Designing a minibinder against a SnoaL-like protein

The binder covers a largely hydrophobic surface of a SnoaL-like domain-containing protein from Actinomycetes. This surface takes in helices near the target's C-terminus, a helix from the middle of its chain, and neighbouring loops bearing prolines and aromatic side chains.

Target sequence: MSPREVFALKEQRVLRFDMAGQADLFAEDGVMEFPFAPAGTPRRLEGRAAIREVLGGAVERTRETGMRLLDHGQYTIHDTTDPEVIVVEFDAHGQAGPDGEIRTCPYIQVLRVRDGEIVLFRDYWSMETARPFWGLPTAEALSRAVTDA

The starting design is a helical minibinder of 82 residues: SKLLEEVKEYLEEILDNSYFELARAVEELVEFLRIYKKANKGDPEAEKLIKELQELIIEFVNEGFSPEAVFYFFFFGFRRYR

Predicted structure:
């Protein structure tokens, strides 16, 4: 499978919240990175097993919010001079319940694929954009409510 | 005070469980503070206790919703590193 084909499978599985299926696309020693993760947090996960645990946690949080991911099918895929590597740009689309507003969160994902497996996945997003997308409360909002009581 | 200690123990237990449980608990404590403040209007000891409770709750909010805590909860399902 090409990098483009592997990315397409990954997205189909993400949209279904298929965590085992996502992790299975990684090589056993594959690496996932989060270059914009907050300072002082892990920015690198080594190994399929660690990656499966993280993706499972994300599904649990999604279920707690009631958020659904929408299949908008709008991805910009850039080939590179290295045939193993692609760069993908997209806005994730989500909705909390059938009457909720559609929200978006921008992503850049860099994939290196070897022998049909993901050996490196750099998942570029920031907590600033991801927090409102996933409906995560802020310390500032809660502190303000406590102070105003 | 006994109320201050009870709230602290409650928040310590919740801080280890769930991001959304802590957020819900804080919202409930805000409503409690509003009711308590109204019922004890003009009582200096109650006003002092309210300020102490607010400071305590804000300490837990800043710890539980720091960028680090939110990242760990978002990815690992736990508020604190284990």
């Amino acid at each position: 499978m090409s990098p483009r084909e592997v990315f397409a499978l990954k997205e189909q599985r993400v949209l279904r919240f298929d965590m085992a299926g996502q992790a299975d696309l990684f090589a056993e020693d594959g690496v996932m990175e989060f270059p914009f993760a907050p300072a002082g947090t892990p920015r690198r996960l080594e190994g399929r097993a660690a990656i499966r645990e993280v993706l499972g946690g994300a599904v649990e949080r999604t279920r707690e919010t009631g958020m659904r991911l929408l299949d908008h099918g709008q991805y910009t895929i850039h080939d590179t001079t290295d045939p193993e590597v692609i760069v993908v740009e997209f806005d994730a689309h989500g909705q909390a319940g059938p009457d909720g507003e559609i929200r978006t969160c921008p992503y850049i994902q860099v994939l290196r694929v070897r022998d049909g497996e993901i050996v490196l996945f750099r998942d570029y997003w920031s907590m600033e954009t991801a927090r409102p997308f996933w409906g995560l409360p802020t310390a500032e909002a809660l502190s303000r409510a406590v102070t105003d009581a | 005070s006994k109320l201050l200690e009870e709230v602290k123990e409650y928040l310590e237990e919740i801080l280890d469980n769930s991001y959304f449980e802590l957020a819900r608990a804080v919202e409930e404590l805000v409503e409690f503070l509003r009711i308590y403040k109204k019922a004890n209007k003009g009582d200096p000891e109650a006003e002092k206790l309210i300020k102490e409770l607010q400071e305590l709750i804000i300490e837990f909010v800043n710890e539980g919703f720091s960028p680090e805590a939110v990242f760990y909860f978002f990815f690992f399902g736990f508020r604190r590193y284990r």

All structures and binding effects here are predictions from modelled interfaces, not measurements. Each candidate is made from the current lead, the best design so far, and compared with it. Mutations are always in the binder, and the residues they contact are the target's.

What happens when V61L in helix 3 is combined with P67A in helix 4? The candidate ranks lower. In the starting design, Val61 rests on target Ala139 and Leu142, and Pro67 on Pro38. The mutant has no reliable modelled placement, so neither the bulkier leucine nor the lost proline ring can be singled out.

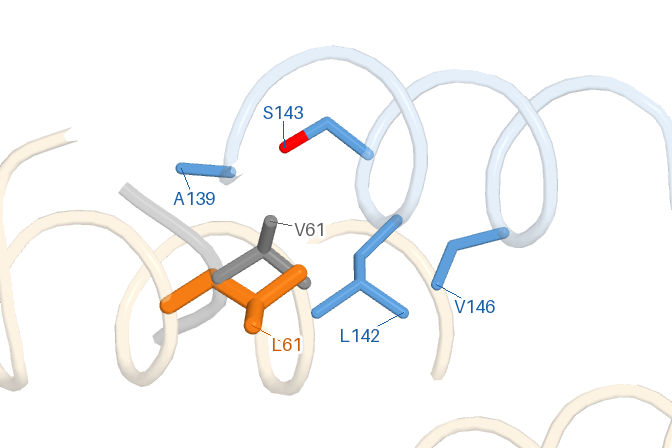
V61L near target Ala139, Leu142, Ser143 and Val146, with the old side chain gray, the new one orange and target residues blue. In every panel, a dashed line is a polar contact in that particular model; some don't hold up in repeat predictions, and the text doesn't count them.

How do F20Y and L33K, both in helix 2, fare? They rank far lower. Phe20 originally lies against target Thr65 and Leu136, and Leu33 against Ala149. Both mutations add polarity at mostly nonpolar contacts, a possible cost, but the new binding arrangement is too uncertain to confirm it.

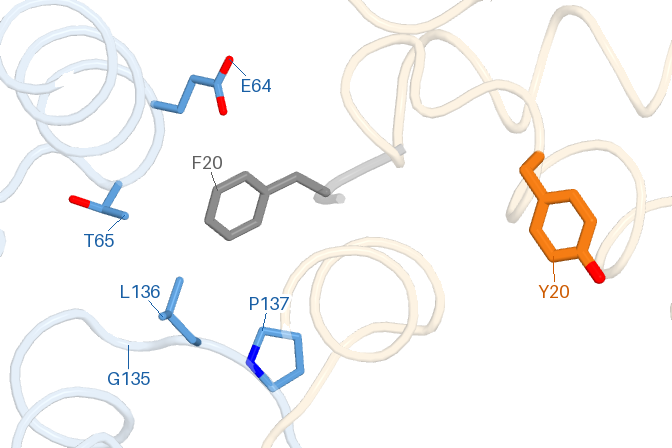
F20Y, laid onto the earlier design's pose, near target Glu64, Thr65, Leu136 and Pro137.

What about F74L in helix 4 with F78K in the loop beyond? This pair ranks higher and becomes the current lead. Phe74 leaned on target Arg61 and Trp134. Leucine keeps the backbone hydrogen bond to Arg61 and nestles against Trp125, Trp134 and Leu136, suggesting that a branched chain suits this hydrophobic cluster. Lys78 grazes Glu53, where phenylalanine had no stable partner. Binder Phe73 also gains contact with Glu64 and Thr65 while losing its backbone bond to Arg61. Neither mutation can take sole credit.

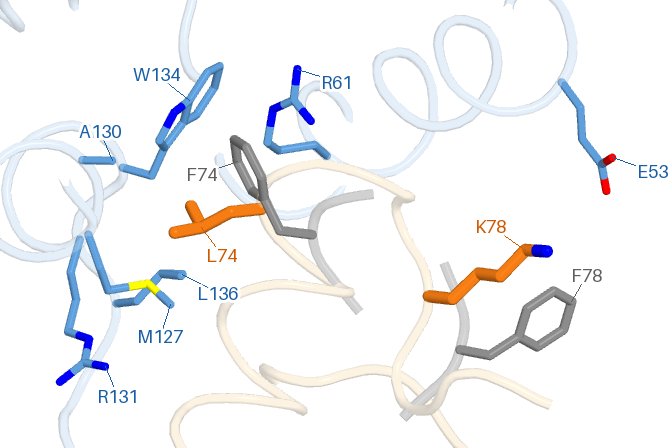
F74L and F78K with target Glu53, Arg61, Met127, Trp134 and Leu136.

Does pairing S18Q, in a loop, with F75Y in helix 4 change the ranking? It stays about level, and the lead is kept. Ser18 hydrogen-bonds to target Glu64, which glutamine only brushes. Tyr75 retains phenylalanine's contacts with Phe34 and Val54 but loses Leu45. These losses appear cheap, or are offset as binder Phe71 reaches Phe34.

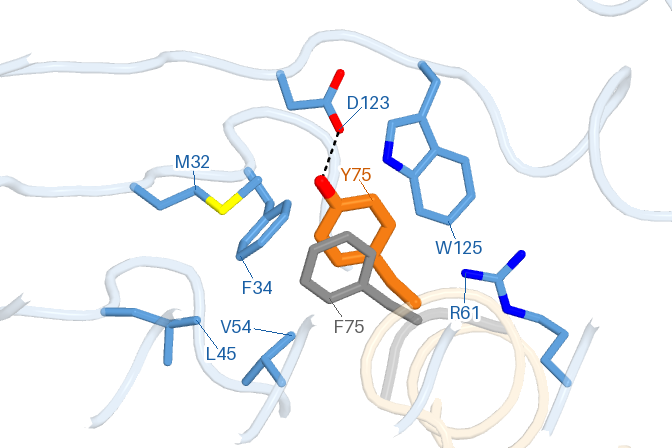
F75Y among target Phe34, Leu45, Val54, Arg61 and Trp125.

Where do V61L and F65V leave helix 3? They are expected to hurt binding. Both original side chains touch target Ala139 and Leu142. Leu61 trades Ala139 for Ser143, while the shorter Val65 reaches only Ala139. Binder Val26 also loses Leu142, so thinner coverage of that leucine is a plausible cause.

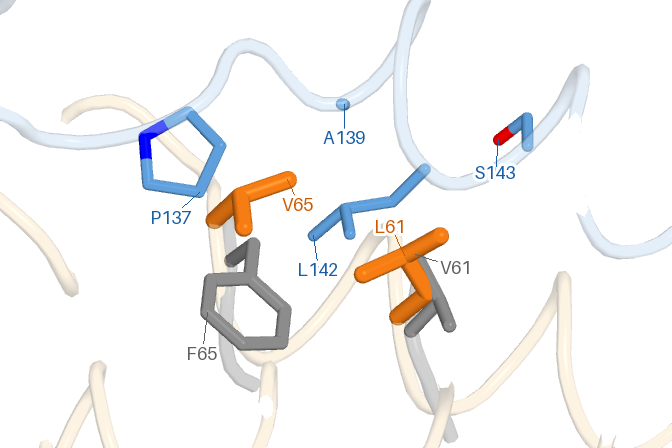
V61L and F65V beside target Pro137, Ala139, Leu142 and Ser143.

What does I57L do on its own? It makes little difference to the ranking and is not kept. Either isomer in helix 3 sits against target Val146, so this spot seems indifferent to where the side chain branches. Binder contacts with Ala149, Ser143 and Met127 slip elsewhere without evident cost.

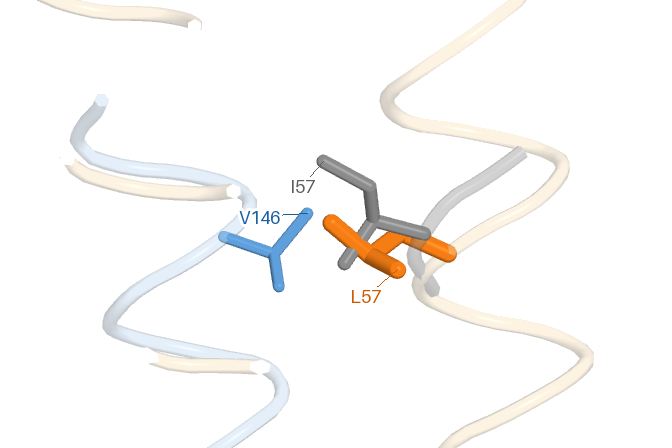
I57L next to target Val146.

How does V30A in helix 2 work alongside F71W in helix 4? Together they are expected to help, giving a new lead. Tryptophan keeps phenylalanine's contacts with target Ala37, Pro38, Thr41, Trp125 and Met127, and adds Phe34. Its broader ring plausibly fills this proline-lined, aromatic site better. Ala30 holds Val146 but gives up valine's contact with Ala145, and binder Gln54 loses a hydrogen bond to the Thr147 backbone. The tryptophan is the likelier source of the gain, though it is not tested alone.

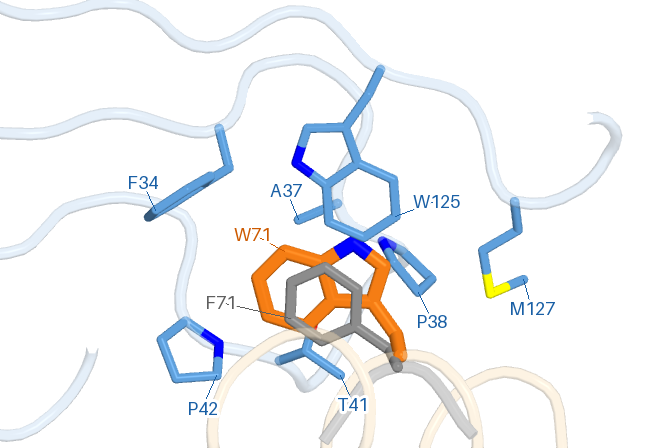
F71W surrounded by target Phe34, Ala37, Pro38, Thr41, Trp125 and Met127.

What follows from replacing two helix 4 aromatics through Y72N and F76G? The candidate ranks higher and takes over as lead. Tyr72 had no lasting contact in the previous lead, and asparagine just skims target Thr41. Phe76 rested on Val54, whereas glycine lies lightly along Val54, Gly57, Ala58 and Arg61. Removing the ring may let the two helices approach more closely. Elsewhere, binder Leu74 picks up Met127 and Glu27 picks up Leu142.

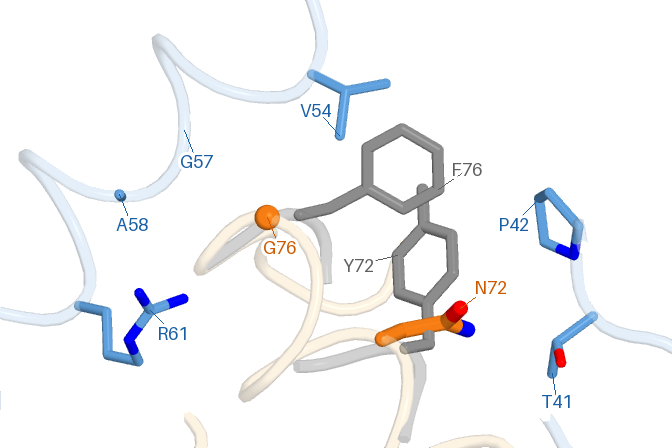
F76G and Y72N with target Thr41, Pro42, Val54, Gly57, Ala58 and Arg61.

And F75V by itself? It ranks higher and is carried forward. Phenylalanine touched target Phe34, Pro42, Leu45 and Val54. Valine keeps Phe34, meets Trp125 and forms a backbone hydrogen bond to Arg61. Since tyrosine brought no gain here in its earlier pairing, a compact side chain may seat the backbone better than a ring does.

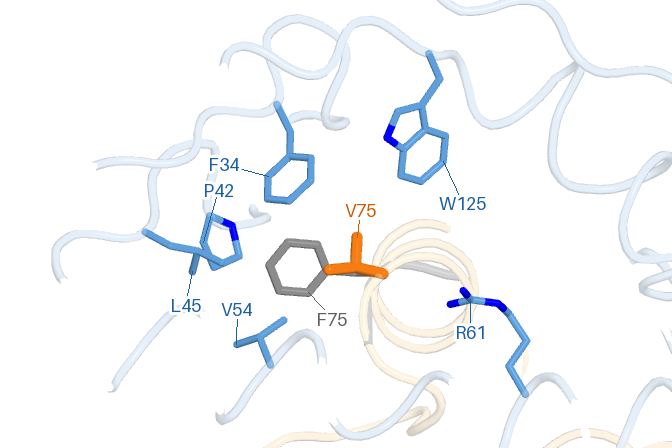
F75V among target Phe34, Pro42, Leu45, Val54, Arg61 and Trp125.

What is the effect of V61I with F73N? The ranking falls sharply. Ile61 preserves valine's contacts with target Ala139 and Leu142. In helix 4, Phe73 spans Arg61, Glu64, Thr65 and Leu136, but the small, polar asparagine drops Glu64 and Thr65, despite gaining a backbone bond to Arg61. Binder Phe20 and Val75 lose their backbone bonds to Glu64 and Arg61, respectively. The contacts point toward the missing ring as the main cost.

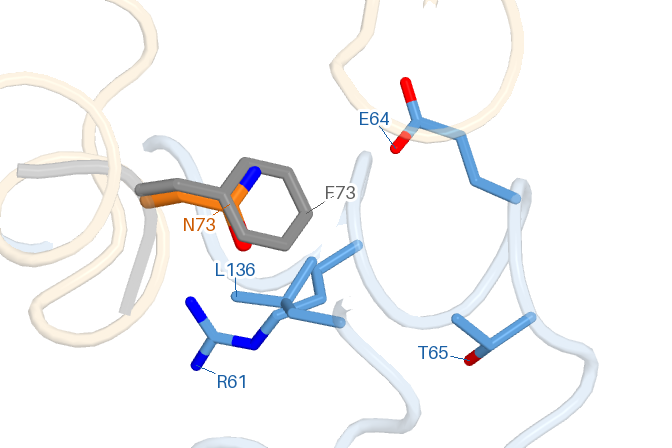
F73N facing target Arg61, Glu64, Thr65 and Leu136.

How do the neighbouring mutations F73L and L74T compare with the lead? They rank far lower, and no dependable pose emerges. The lead's Phe73 covers the patch around target Thr65, while Leu74 contacts Trp125, Met127, Ala130, Trp134 and Leu136. Losing the ring and putting a short, polar threonine into that greasy cluster could each contribute.

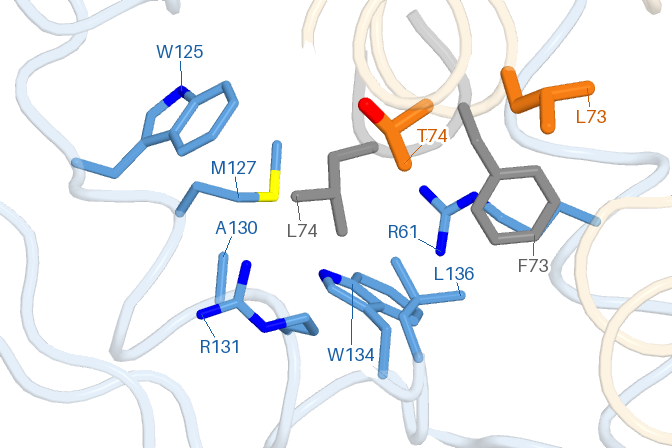
L74T and F73L near target Arg61, Trp125, Met127, Ala130, Trp134 and Leu136.

What comes of E27M in helix 2 and I58P in helix 3? They are expected to hurt badly. Glu27 lies against target Leu142, and Ile58 against Ser143 and Val146. The mutant cannot be placed with confidence. Proline lacks the backbone hydrogen that a helix needs, making it the stronger suspect and leaving methionine's effect unknown.

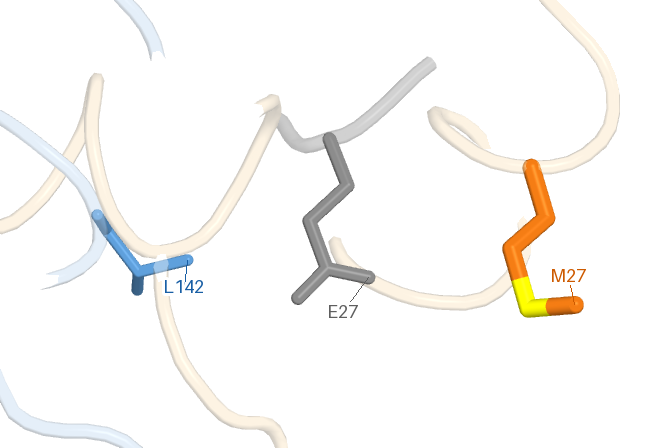
E27M, laid onto the earlier design's pose, beside target Leu142.

Where does a candidate with F20Y and F73H land? It ranks far below the lead. Tyr20 gains a hydrogen bond to the backbone of target Trp134, but loses phenylalanine's contact with Pro137 and its backbone bond to Glu64. His73, like asparagine before it, bonds to Arg61 through its backbone and lets go of Glu64 and Thr65, while binder Val75 loses its own bond to Arg61. The new polar contacts apparently do not repay these losses.

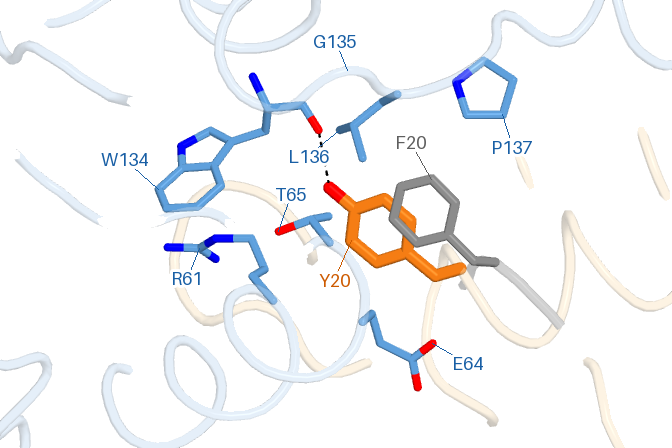
F20Y with target Arg61, Glu64, Thr65, Trp134, Leu136 and Pro137.

What do F65L and G76Q bring? The result is a lower rank. Leu65 keeps phenylalanine's contacts with target Ala139 and Leu142 and adds Thr138. In the current lead, Gly76 makes a backbone-to-backbone hydrogen bond with target Gly57, which glutamine exchanges for contact with Val54. Backbone bonds from binder Phe20 and Val75 vanish too. As with the earlier phenylalanine, a side chain at 76 may hold the helices apart.

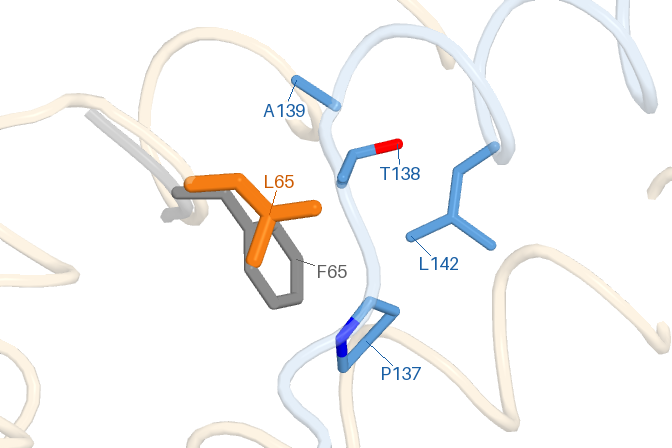
F65L beside target Pro137, Thr138, Ala139 and Leu142.

Does the charge reversal E68K in helix 4 matter? The ranking is essentially unchanged, so the lead stays. Glutamate and lysine both rest on the uncharged target Thr41, suggesting that the sign of the charge matters little here. Binder Tyr19 loses its hydrogen bond to the Pro137 backbone with no clear penalty.

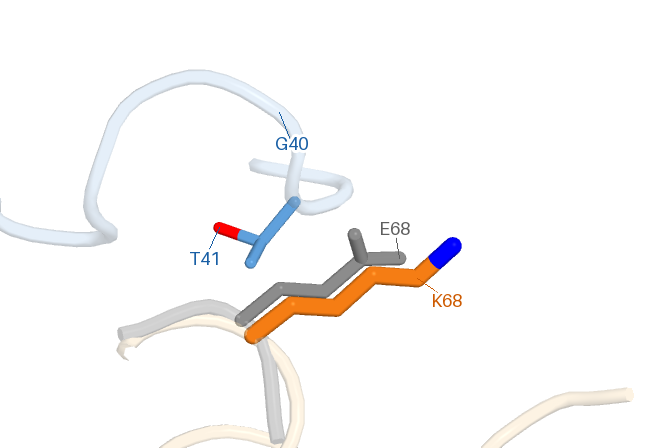
E68K next to target Gly40 and Thr41.

How does L33P fare with V75I? This candidate ranks much lower and has no trustworthy pose. Leu33 only grazes target Val146 and Ala149, but a proline there could disrupt helix 2. Isoleucine might also crowd the place where Val75 meets Phe34 and Trp125, though this pairing cannot show that.

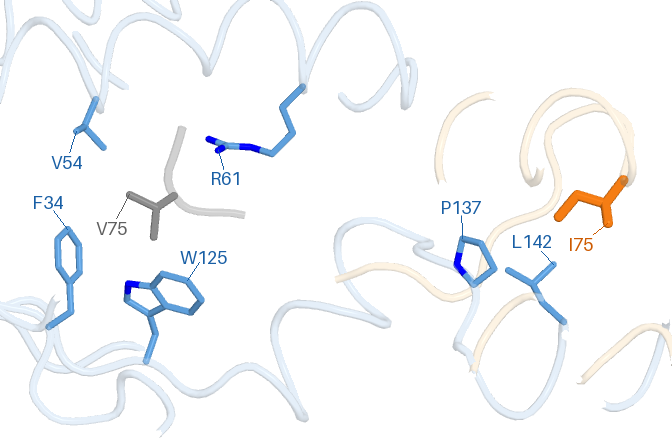
V75I, laid onto the earlier design's pose, near target Phe34, Val54, Arg61 and Trp125.

What if F20Y is paired with N62I in helix 3? The pair is expected to hurt. Asn62 brushes target Ala139 and Ser143, while isoleucine finds no regular partner. Tyr20 again bonds to the Trp134 backbone, but loses phenylalanine's hold on Glu64 and Pro137. Every candidate carrying F20Y ranks lower, which suggests that the hydroxyl fits poorly, although another mutation always accompanies it.

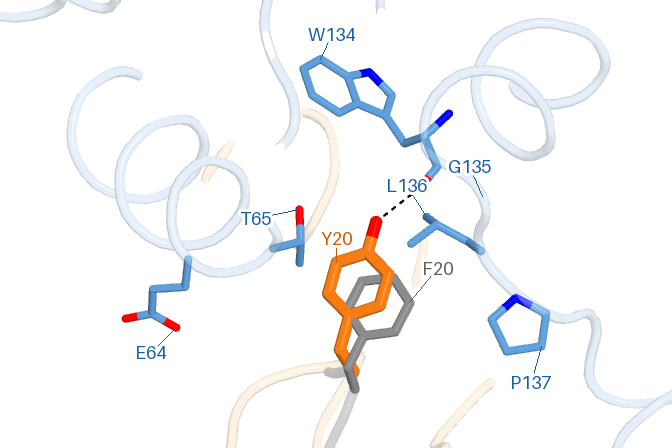
F20Y near target Glu64, Thr65, Trp134, Leu136 and Pro137.

What results from V26L in helix 2 and G77D just past helix 4? The candidate ranks far lower. Leu26 touches target Leu142, as valine did. Gly77 lay lightly against Gly57, Glu60 and Arg61, whereas aspartate only skims Val54. Binder Tyr19 and Phe20 both lose Pro137, though Phe65 gains it. Extra bulk at 26 or a negative charge near Glu60 might shift the binder, but the contacts do not settle which.

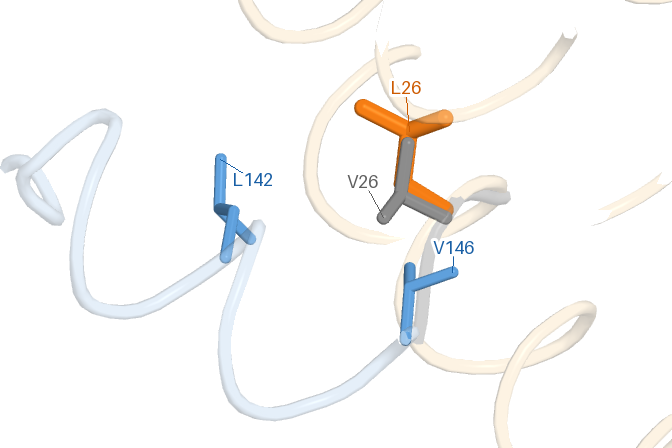
V26L beside target Leu142 and Val146.

The best design overall is the lead reached with F75V, which also carries V30A, F71W, Y72N, F74L, F76G and F78K. It ranks far higher than the start and has a confidently predicted interface.

Final sequence: SKLLEEVKEYLEEILDNSYFELARAVEELAEFLRIYKKANKGDPEAEKLIKELQELIIEFVNEGFSPEAVWNFLVGGKRRYR

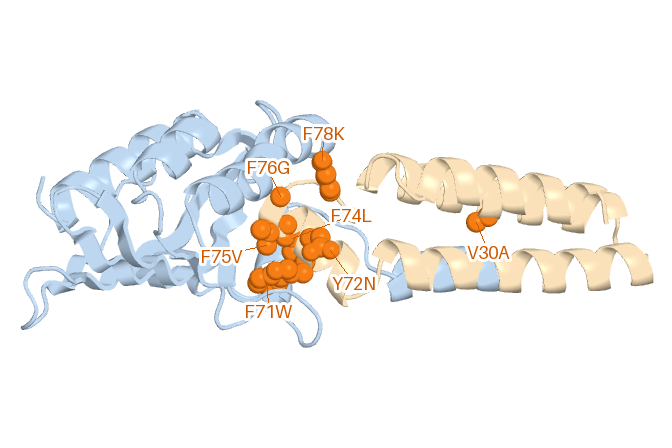
The whole final complex, with the target pale blue, the binder pale orange and side chains that differ from the start as orange spheres.

The predictions favor a binder whose helix 4 matches side-chain size to each site. That means a broad aromatic, Trp71, against target Phe34, Pro38 and Trp125, and Phe73 across Arg61, Glu64, Thr65 and Leu136. It also means branched Leu74 against the target's tryptophans, compact Val75 beside Phe34, and Gly76 close to the target helix. Binder positions 74 to 76 then make backbone hydrogen bonds with target Arg61 and Gly57. Of the adopted mutations, only F75V is supported in isolation.

Around this core, the predictions favor keeping binder Phe20 against target Leu136 and Pro137, and binder Val26, Val61 and Phe65 around target Leu142. Binder Ala30, Ile57 and Ile58 give nonpolar cover to target Val146. Position 57 tolerates leucine, and position 68 accepts either charge.

Judging from paired mutations, the changes to avoid are prolines within helices 2 and 3, tyrosine at 20, smaller or polar replacements at 73, a polar residue at 74, and added bulk at 26, 61, 76 or 77.